Antibody substitutions against arsenate reductase

The target is arsenate reductase (glutaredoxin) from the FCB group.

Target sequence: MIKIYHNSRCGKSRECLAFLEDSGKEFEVIKYLENVPTLNELKSIIEKLNIKPIELVRQKEKIWIENFKNKTMSEDEIIQAMISSPILIERPIIVNGNKAVIARPLENALTIL

Starting antibody Fv, with heavy (H:) and light (L:) chains each numbered sequentially: VH: EVQLQQSGAELARPGASVKLSCKASGYTFTRYVMQWVKQRPGQGLEWIGAIIPGFGITRYIQNFKGKATLTADKSSSTAYMQLSSLASEDSAVYYCARRPSTTTRVRKDYWGQGTSVTVSS VL: DIVMTQSPASLSMAIGEKVTIRCITSTDDDLTINWYQQKPGEPPKLLISETSTRVPGVPSRFSSSGYGTDFVFTIENMLSEDVADYYCLQDDLLPGTFGGGTKLEIK

Modelled complex:
């Protein structure tokens, strides 16, 4: 089951959703701002993305700059920051089985679909 | 070395159609967005549309819907643009270009040499 | 379709002066934009991608920044070889859109 972690206020996220609709593939939409991932779910996503947690953070957000930038943080603290403030999570994320990508740009999805 | 080789100049009559080609080499054709751009003499650049060859999915600027049709042949690594119902305003140079990829460490774009289309009455 | 409003349409500058070109997007969708240089008879050449990343080999006198809807391209210390047409492009979201262009000339 393909999952898209979606924010409807994000143009890239809307583009990715439209692409999945055009593809004819079966998928599930996760509105992660309303249904915040659990700690374990976000850790699993990060493992599938094969990145460090900091690489999933939208570091230009005011919340990040004001509250977390320039602090020494463990990976778990970074993940918890994203759970506490889910706007910090980069989007869209596509998960397909044991693989995931951040579809920025959209063609990154070709690597897992 | 990445190359985009475009087909030769076209001379067409009003109301006809032409099909322009853009042959890609030196990279994985299906993994990148191919864009098409129009430039009339002495005018600016107009983005027409794009195709994602790996998915066969196209996107067009509204003004070019119904005018341009983008296709791709994965086996020959060639992108095509058909222009229909040609009129004098379609006389221009048409470029294909690969969209710069943020997933590569080399931030380079690649453009074809351009194909001149002349529509004469 | 996203509209890219580029200004000015033309600009005459003396050698050594600072060139400033702006693009304003019609939406605040966390877009990145690209800047292209085009000389007569040539295809456009990418100078800056992802709003602020210079392409390798592009001189440091070229820079760009922006946030939200407002993007600025700058040439510090204009040289005669900088005479060209300049375009912003958003192709971050498909379909893409060029700005109207800026013709840069020596005063």
């Amino acid at each position: 089951m393909i999952k898209i972690y979606h924010n409807s206020r994000c143009g890239k996220s809307r583009e990715c959703l439209a692409f999945l609709e055009d593809s004819g593939k079966e998928f599930e939409v996760i509105k992660y701002l309303e249904n915040v991932p659990t700690l374990n779910e976000l850790k699993s996503i990060i493992e599938k993305l094969n990145i460090k947690p900091i690489e999933l953070v939208r570091q230009k957000e005011k919340i990040w700059i004001e509250n977390f930038k320039n602090k020494t943080m463990s990976e778990d603290e970074i993940i918890q920051a994203m759970i506490s403030s889910p706007i910090l999570i980069e989007r869209p994320i596509i998960v397909n089985g044991n693989k995931a990508v951040i579809a920025r740009p959209l063609e990154n999805a070709l690597t897992i679909l | 070395e990445v190359q985009l080789q475009q087909s030769g100049a076209e001379l067409a009559r009003p109301g006809a159609s032409v099909k322009l080609s853009c042959k890609a080499s030196g990279y994985t054709f299906t993994r990148y967005v191919m864009q098409w751009v129009k430039q009339r003499p002495g005018q600016g650049l107009e983005w027409i549309g794009a195709i994602i060859p790996g998915f066969g999915i196209t996107r067009y600027i509204q003004n070019f819907k119904g005018k341009a049709t983008l296709t791709a042949d994965k086996s020959s690594s060639t992108a095509y643009m058909q222009l229909s119902s040609l009129a004098s305003e379609d006389s221009a140079v048409y470029y294909c270009a690969r969209r710069p990829s943020t997933t590569t460490r080399v931030r380079k774009d690649y453009w074809g040499q351009g194909t001149s289309v002349t529509v004469s009455s | 379709d996203i509209v890219m409003t580029q200004s000015p349409a033309s600009l005459s500058m003396a050698i050594g002066e600072k060139v400033t070109i702006r693009c304003i997007t019609s939406t605040d969708d966390d877009l990145t934009i690209n800047w292209y240089q085009q000389k007569p008879g040539e295809p456009p050449k990418l100078l800056i991608s992802e709003t602020s990343t210079r392409v390798p080999g592009v001189p440091s006198r070229f820079s760009s920044s922006g946030y939200g809807t407002d993007f600025v391209f700058t040439i510090e210390n204009m040289l005669s070889e900088d005479v060209a047409d300049y375009y912003c492009l958003q192709d971050d979201l498909l379909p893409g859109t060029f700005g109207g262009g800026t013709k840069l000339e020596i005063k």

All structures and binding outcomes here are computed predictions, not laboratory measurements.

Q: What does H:V33S + L:D29Q do to the starting design, our first template?

A: H:V33 grazes target E107, while L:D29 forms a salt bridge with target R14 and a hydrogen bond to the backbone of target G11. The modelled interaction gets much weaker, and the mutant cannot be placed with confidence. Losing the charge opposite R14 is a plausible cause, though the smaller, polar H:S33 may share the blame.

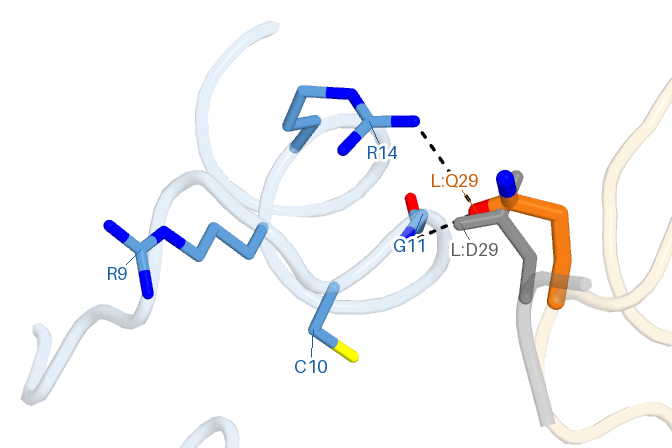
L:D29Q beside target R9, C10, G11 and R14, with the old side chain gray, the new one orange and target residues blue. These views use one predicted model apiece and draw its polar contacts as dashes; the text follows the consensus of the predictions, so the two can differ.

Q: How does H:T103H fare?

A: H:T103, in CDR-H3, lightly touches target P105 and N108. Predicted binding is about the same, so the template stays. H:H103 hydrogen-bonds to N108, and neighbouring H:T102 gains packing on P105 and a hydrogen bond to the target's R104 backbone. Such bonds may do little more than replace bonds to water.

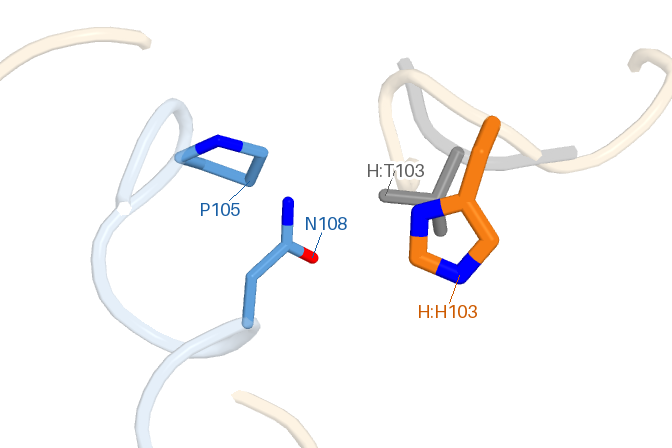
H:T103H with target P105 and N108.

Q: What about H:I57N + L:D29E?

A: H:I57 rests against target F19 and D22, and L:D29 holds G11 and R14. This mutant is a poorer predicted binder and is dropped. L:E29 preserves the aspartate's interactions, but H:N57 packs only on F19, and the nearby salt bridge from H:R59 to D22 disappears. That points toward the polar replacement in CDR-H2, although neither substitution is tested alone.

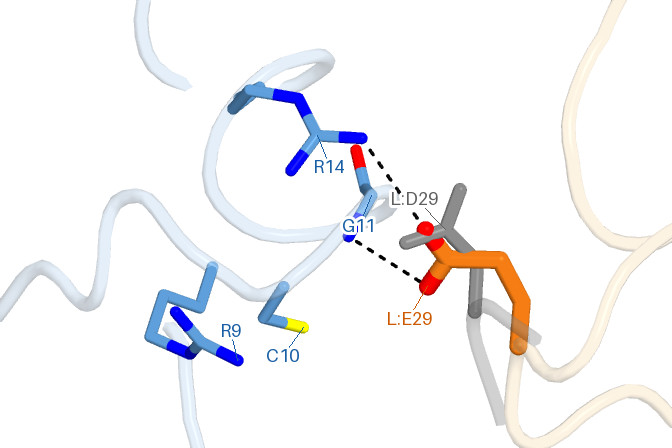
L:D29E with target R9, C10, G11 and R14.

Q: What happens with H:R99I + H:T102Y?

A: H:R99 makes a salt bridge with target E107, and H:T102 skims R104 and P105. The modelled interaction hardly changes, and the template is retained. H:I99 only brushes E107 and H:Y102 only brushes N108, while H:F55 trades target L113 for S23 and K25. Either the salt bridge is worth little or the other changes offset its loss.

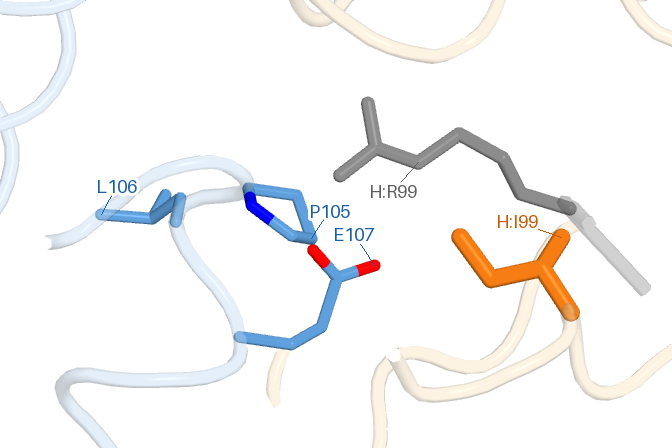
H:R99I with target P105, L106 and E107.

Q: How does H:R59Y + L:L93I compare?

A: H:R59 pairs with target D22, and L:L93 lies against G11, K12 and E15. The mutant is expected to be a weaker binder and is set aside. H:Y59 loses the salt bridge and makes only glancing contact with target E15 and L106. L:I93 no longer packs on E15, and H:F55 loses L113. The missing charge pair or isoleucine's different branching could each explain the decline.

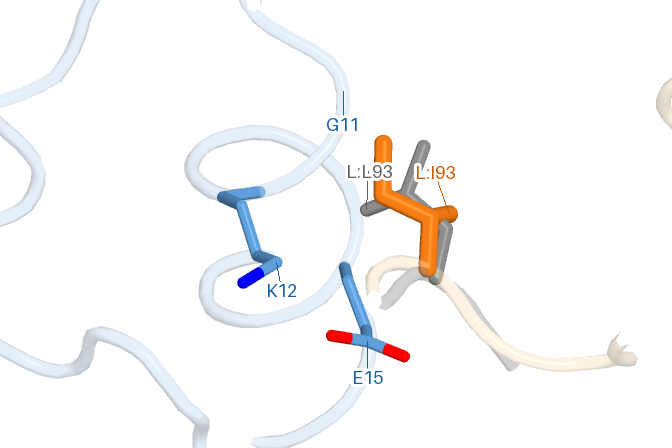
L:L93I with target G11, K12 and E15.

Q: What is the effect of L:D29R + L:D30S?

A: These CDR-L1 aspartates face target arginines, L:D29 pairing with R14 and L:D30 with R91 and R104. By the model, the mutant is far less likely to bind, and it is discarded. No reliable binding position emerges. Reversing one negative charge and removing the other probably turns attraction to this basic patch into repulsion.

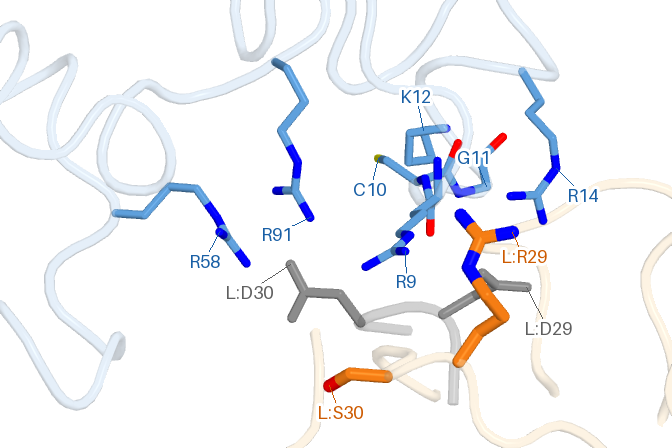
L:D29R + L:D30S laid onto the template's pose, with target R9, C10, G11, K12, R14, R58 and R91.

Q: Where does H:R31S + H:T102R lead?

A: H:R31, in CDR-H1, packs against target T111, and H:T102 sits loosely by R104 and P105. Predicted binding stays roughly level, leaving the template in place. H:S31 just reaches target E107 and L110, while H:R102 packs on P105. One packing contact may simply substitute for another.

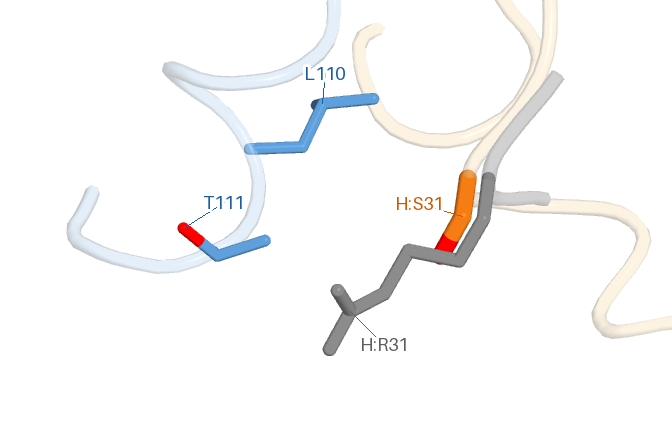
H:R31S with target L110 and T111.

Q: And H:T102S on its own?

A: H:T102 has only that faint contact with target R104 and P105. The substitution is expected neither to help nor to hurt, and it is not adopted. H:S102 touches the same residues just as lightly, and elsewhere L:Y67 meets target K60. The threonine's methyl group appears dispensable.

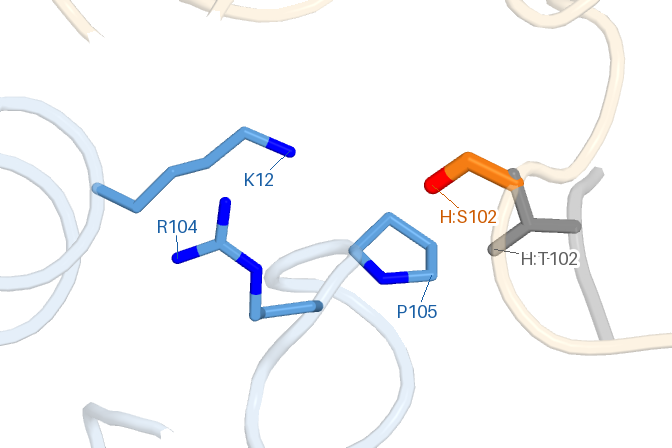
H:T102S with target K12, R104 and P105.

Q: What comes of H:G54A + H:T104E?

A: H:G54, in CDR-H2, grazes target L110, and H:T104 has no consistent contact with the target. The modelled interaction gets stronger, and this mutant becomes the template. Neither new residue steadily touches the target. H:F55 adds packing on S23 and K25, and H:T102 on P105, but these contacts also appear in mutants with unchanged predictions, so they do not fully explain the gain. Alanine might stiffen its loop, or glutamate might suit the target's nearby positive charges.

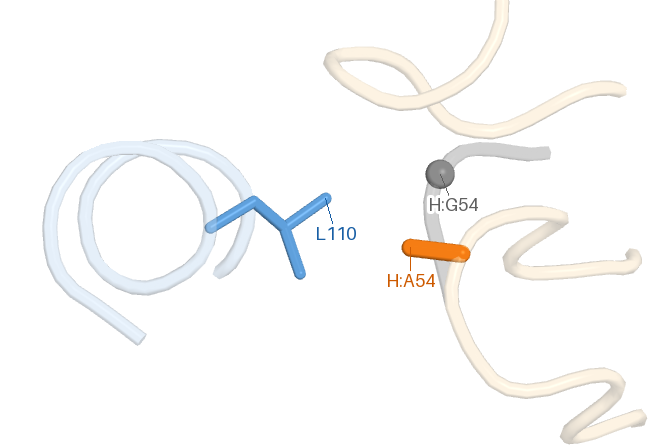
H:G54A with target L110.

Q: How does H:V33G + H:F55L affect this template?

A: H:V33 now packs on target E107, and H:F55 spreads across F19, S23, K25 and L110. The pair is expected to hurt binding and is not kept. H:G33 scarcely reaches E107, H:L55 retains only F19 and L110, and L:D29 loses its salt bridge to R14. New packing by H:A54, H:R99 and H:T102 does not make up the difference. Both substitutions remove nonpolar bulk, which probably loosens the fit.

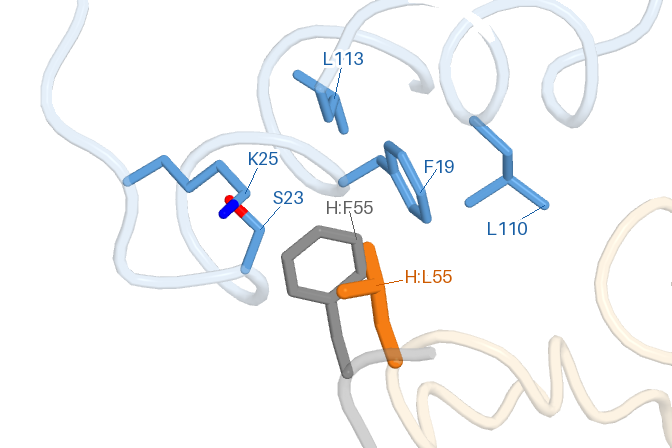
H:F55L with target F19, S23, K25, L110 and L113.

Q: What does H:S101T + L:L94M bring?

A: H:S101 brushes target E107, and L:L94, in CDR-L3, hydrogen-bonds to E15 through its backbone. The result is a better predicted binder, which takes over as the template. H:T101 packs on target P105 and E107, while L:M94 keeps the backbone bond. Threonine's extra methyl group may fill a small gap, though a contribution from methionine cannot be excluded.

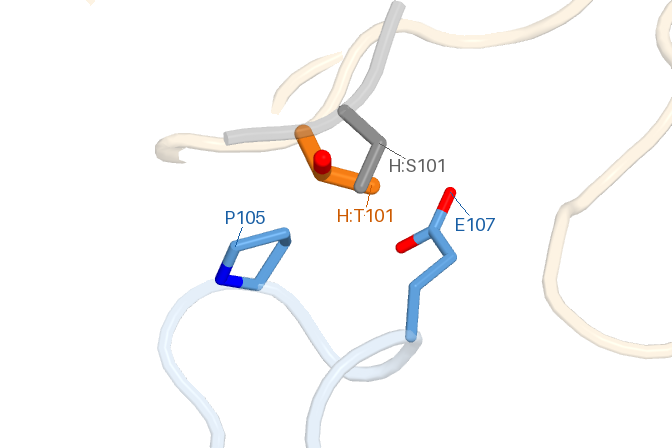
H:S101T with target P105 and E107.

Q: What follows from L:D92Q?

A: L:D92 forms a salt bridge with target K12. The mutant is less likely to bind, by the model, so the aspartate stays. L:Q92 merely skims K12 and E15, and H:T101 loses its packing on E107. With only one residue changed, the likeliest reading is that K12 needs a negative partner, which a neutral amide cannot supply.

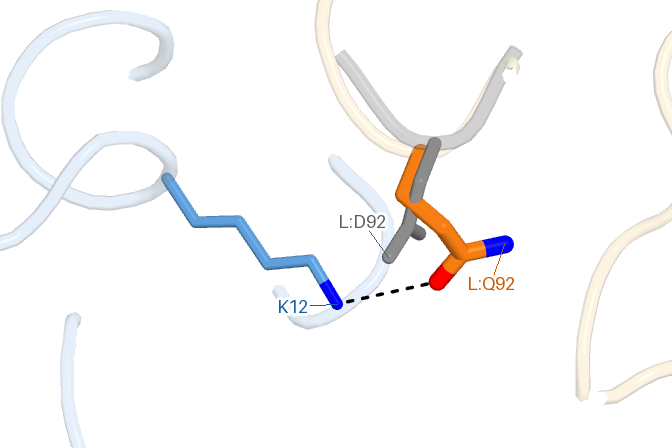
L:D92Q with target K12.

Q: What difference does H:V33I make?

A: H:V33 lies against target E107. This mutant is expected to be a stronger binder and becomes the template. H:I33 packs on the same residue, so the gain probably reflects a snugger fit against the glutamate's hydrocarbon portion. That agrees with the poorer predictions for serine and glycine here, although both came with other substitutions.

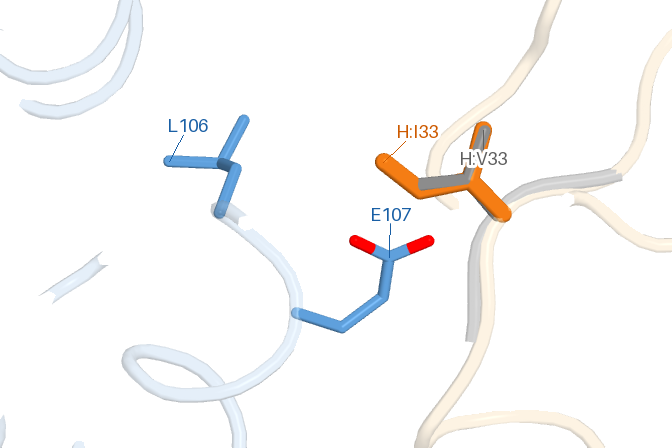
H:V33I with target L106 and E107.

Q: How does H:P100F turn out?

A: H:P100, in CDR-H3, makes marginal contact with target E107. The modelled interaction is essentially unchanged, and the template stands. H:F100 finds no lasting contact with the target, so its large ring presumably adds nothing to the interface.

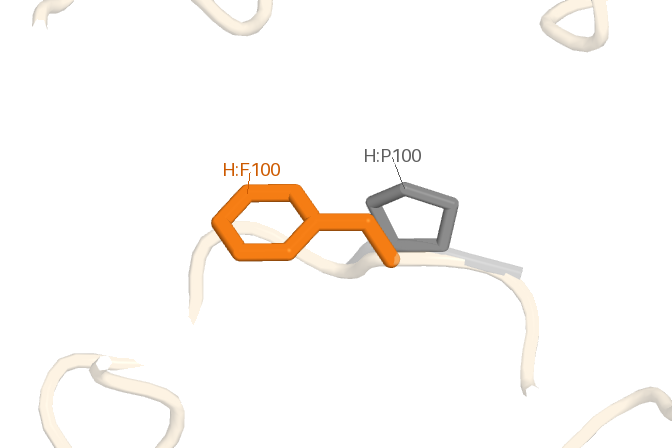
H:P100F, with no target residue close enough to be drawn.

Q: Which design is best overall?

A: It is the template carrying H:V33I + H:G54A + H:S101T + H:T104E + L:L94M, a far better predicted binder than the starting design, with a confidently modelled interface.

Final sequence: VH: EVQLQQSGAELARPGASVKLSCKASGYTFTRYIMQWVKQRPGQGLEWIGAIIPAFGITRYIQNFKGKATLTADKSSSTAYMQLSSLASEDSAVYYCARRPTTTERVRKDYWGQGTSVTVSS VL: DIVMTQSPASLSMAIGEKVTIRCITSTDDDLTINWYQQKPGEPPKLLISETSTRVPGVPSRFSSSGYGTDFVFTIENMLSEDVADYYCLQDDLMPGTFGGGTKLEIK

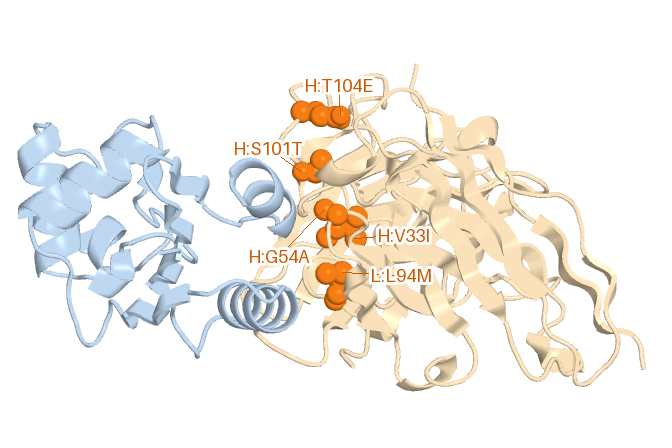
The final complex, with the target pale blue, the binder pale orange and side chains that differ from the start as orange spheres.

Q: What does this target want from a binder?

A: The predictions favor acidic light-chain residues opposite the target's basic ones: L:D29 at R14 and the G11 backbone, L:D30 at R104, and L:D92 at K12. The evidence is cleanest for L:D92, the only one changed alone. Beside them, L:L93 covers G11, K12 and E15, and the backbone of L:M94 bonds to E15.

On the heavy chain, they favor substantial nonpolar side chains: H:I52, H:F55 and H:I57 around target F19, with H:I52 and H:F55 also reaching L110, and H:I33 against E107. H:R59 supplies a positive partner for D22, whereas the salt bridge from H:R99 to E107 seems more negotiable. H:A54, H:T101, H:E104 and L:M94 are worth keeping, though their predicted benefits come only in pairs and the contacts explain them incompletely.

The predictions argue against neutralizing or reversing the light-chain acids, removing the charge at H:R59, or making heavy-chain positions 33, 55 and 57 smaller or more polar. The substitutions tried at heavy-chain positions 31, 100, 102 and 103 leave predicted binding about where it was.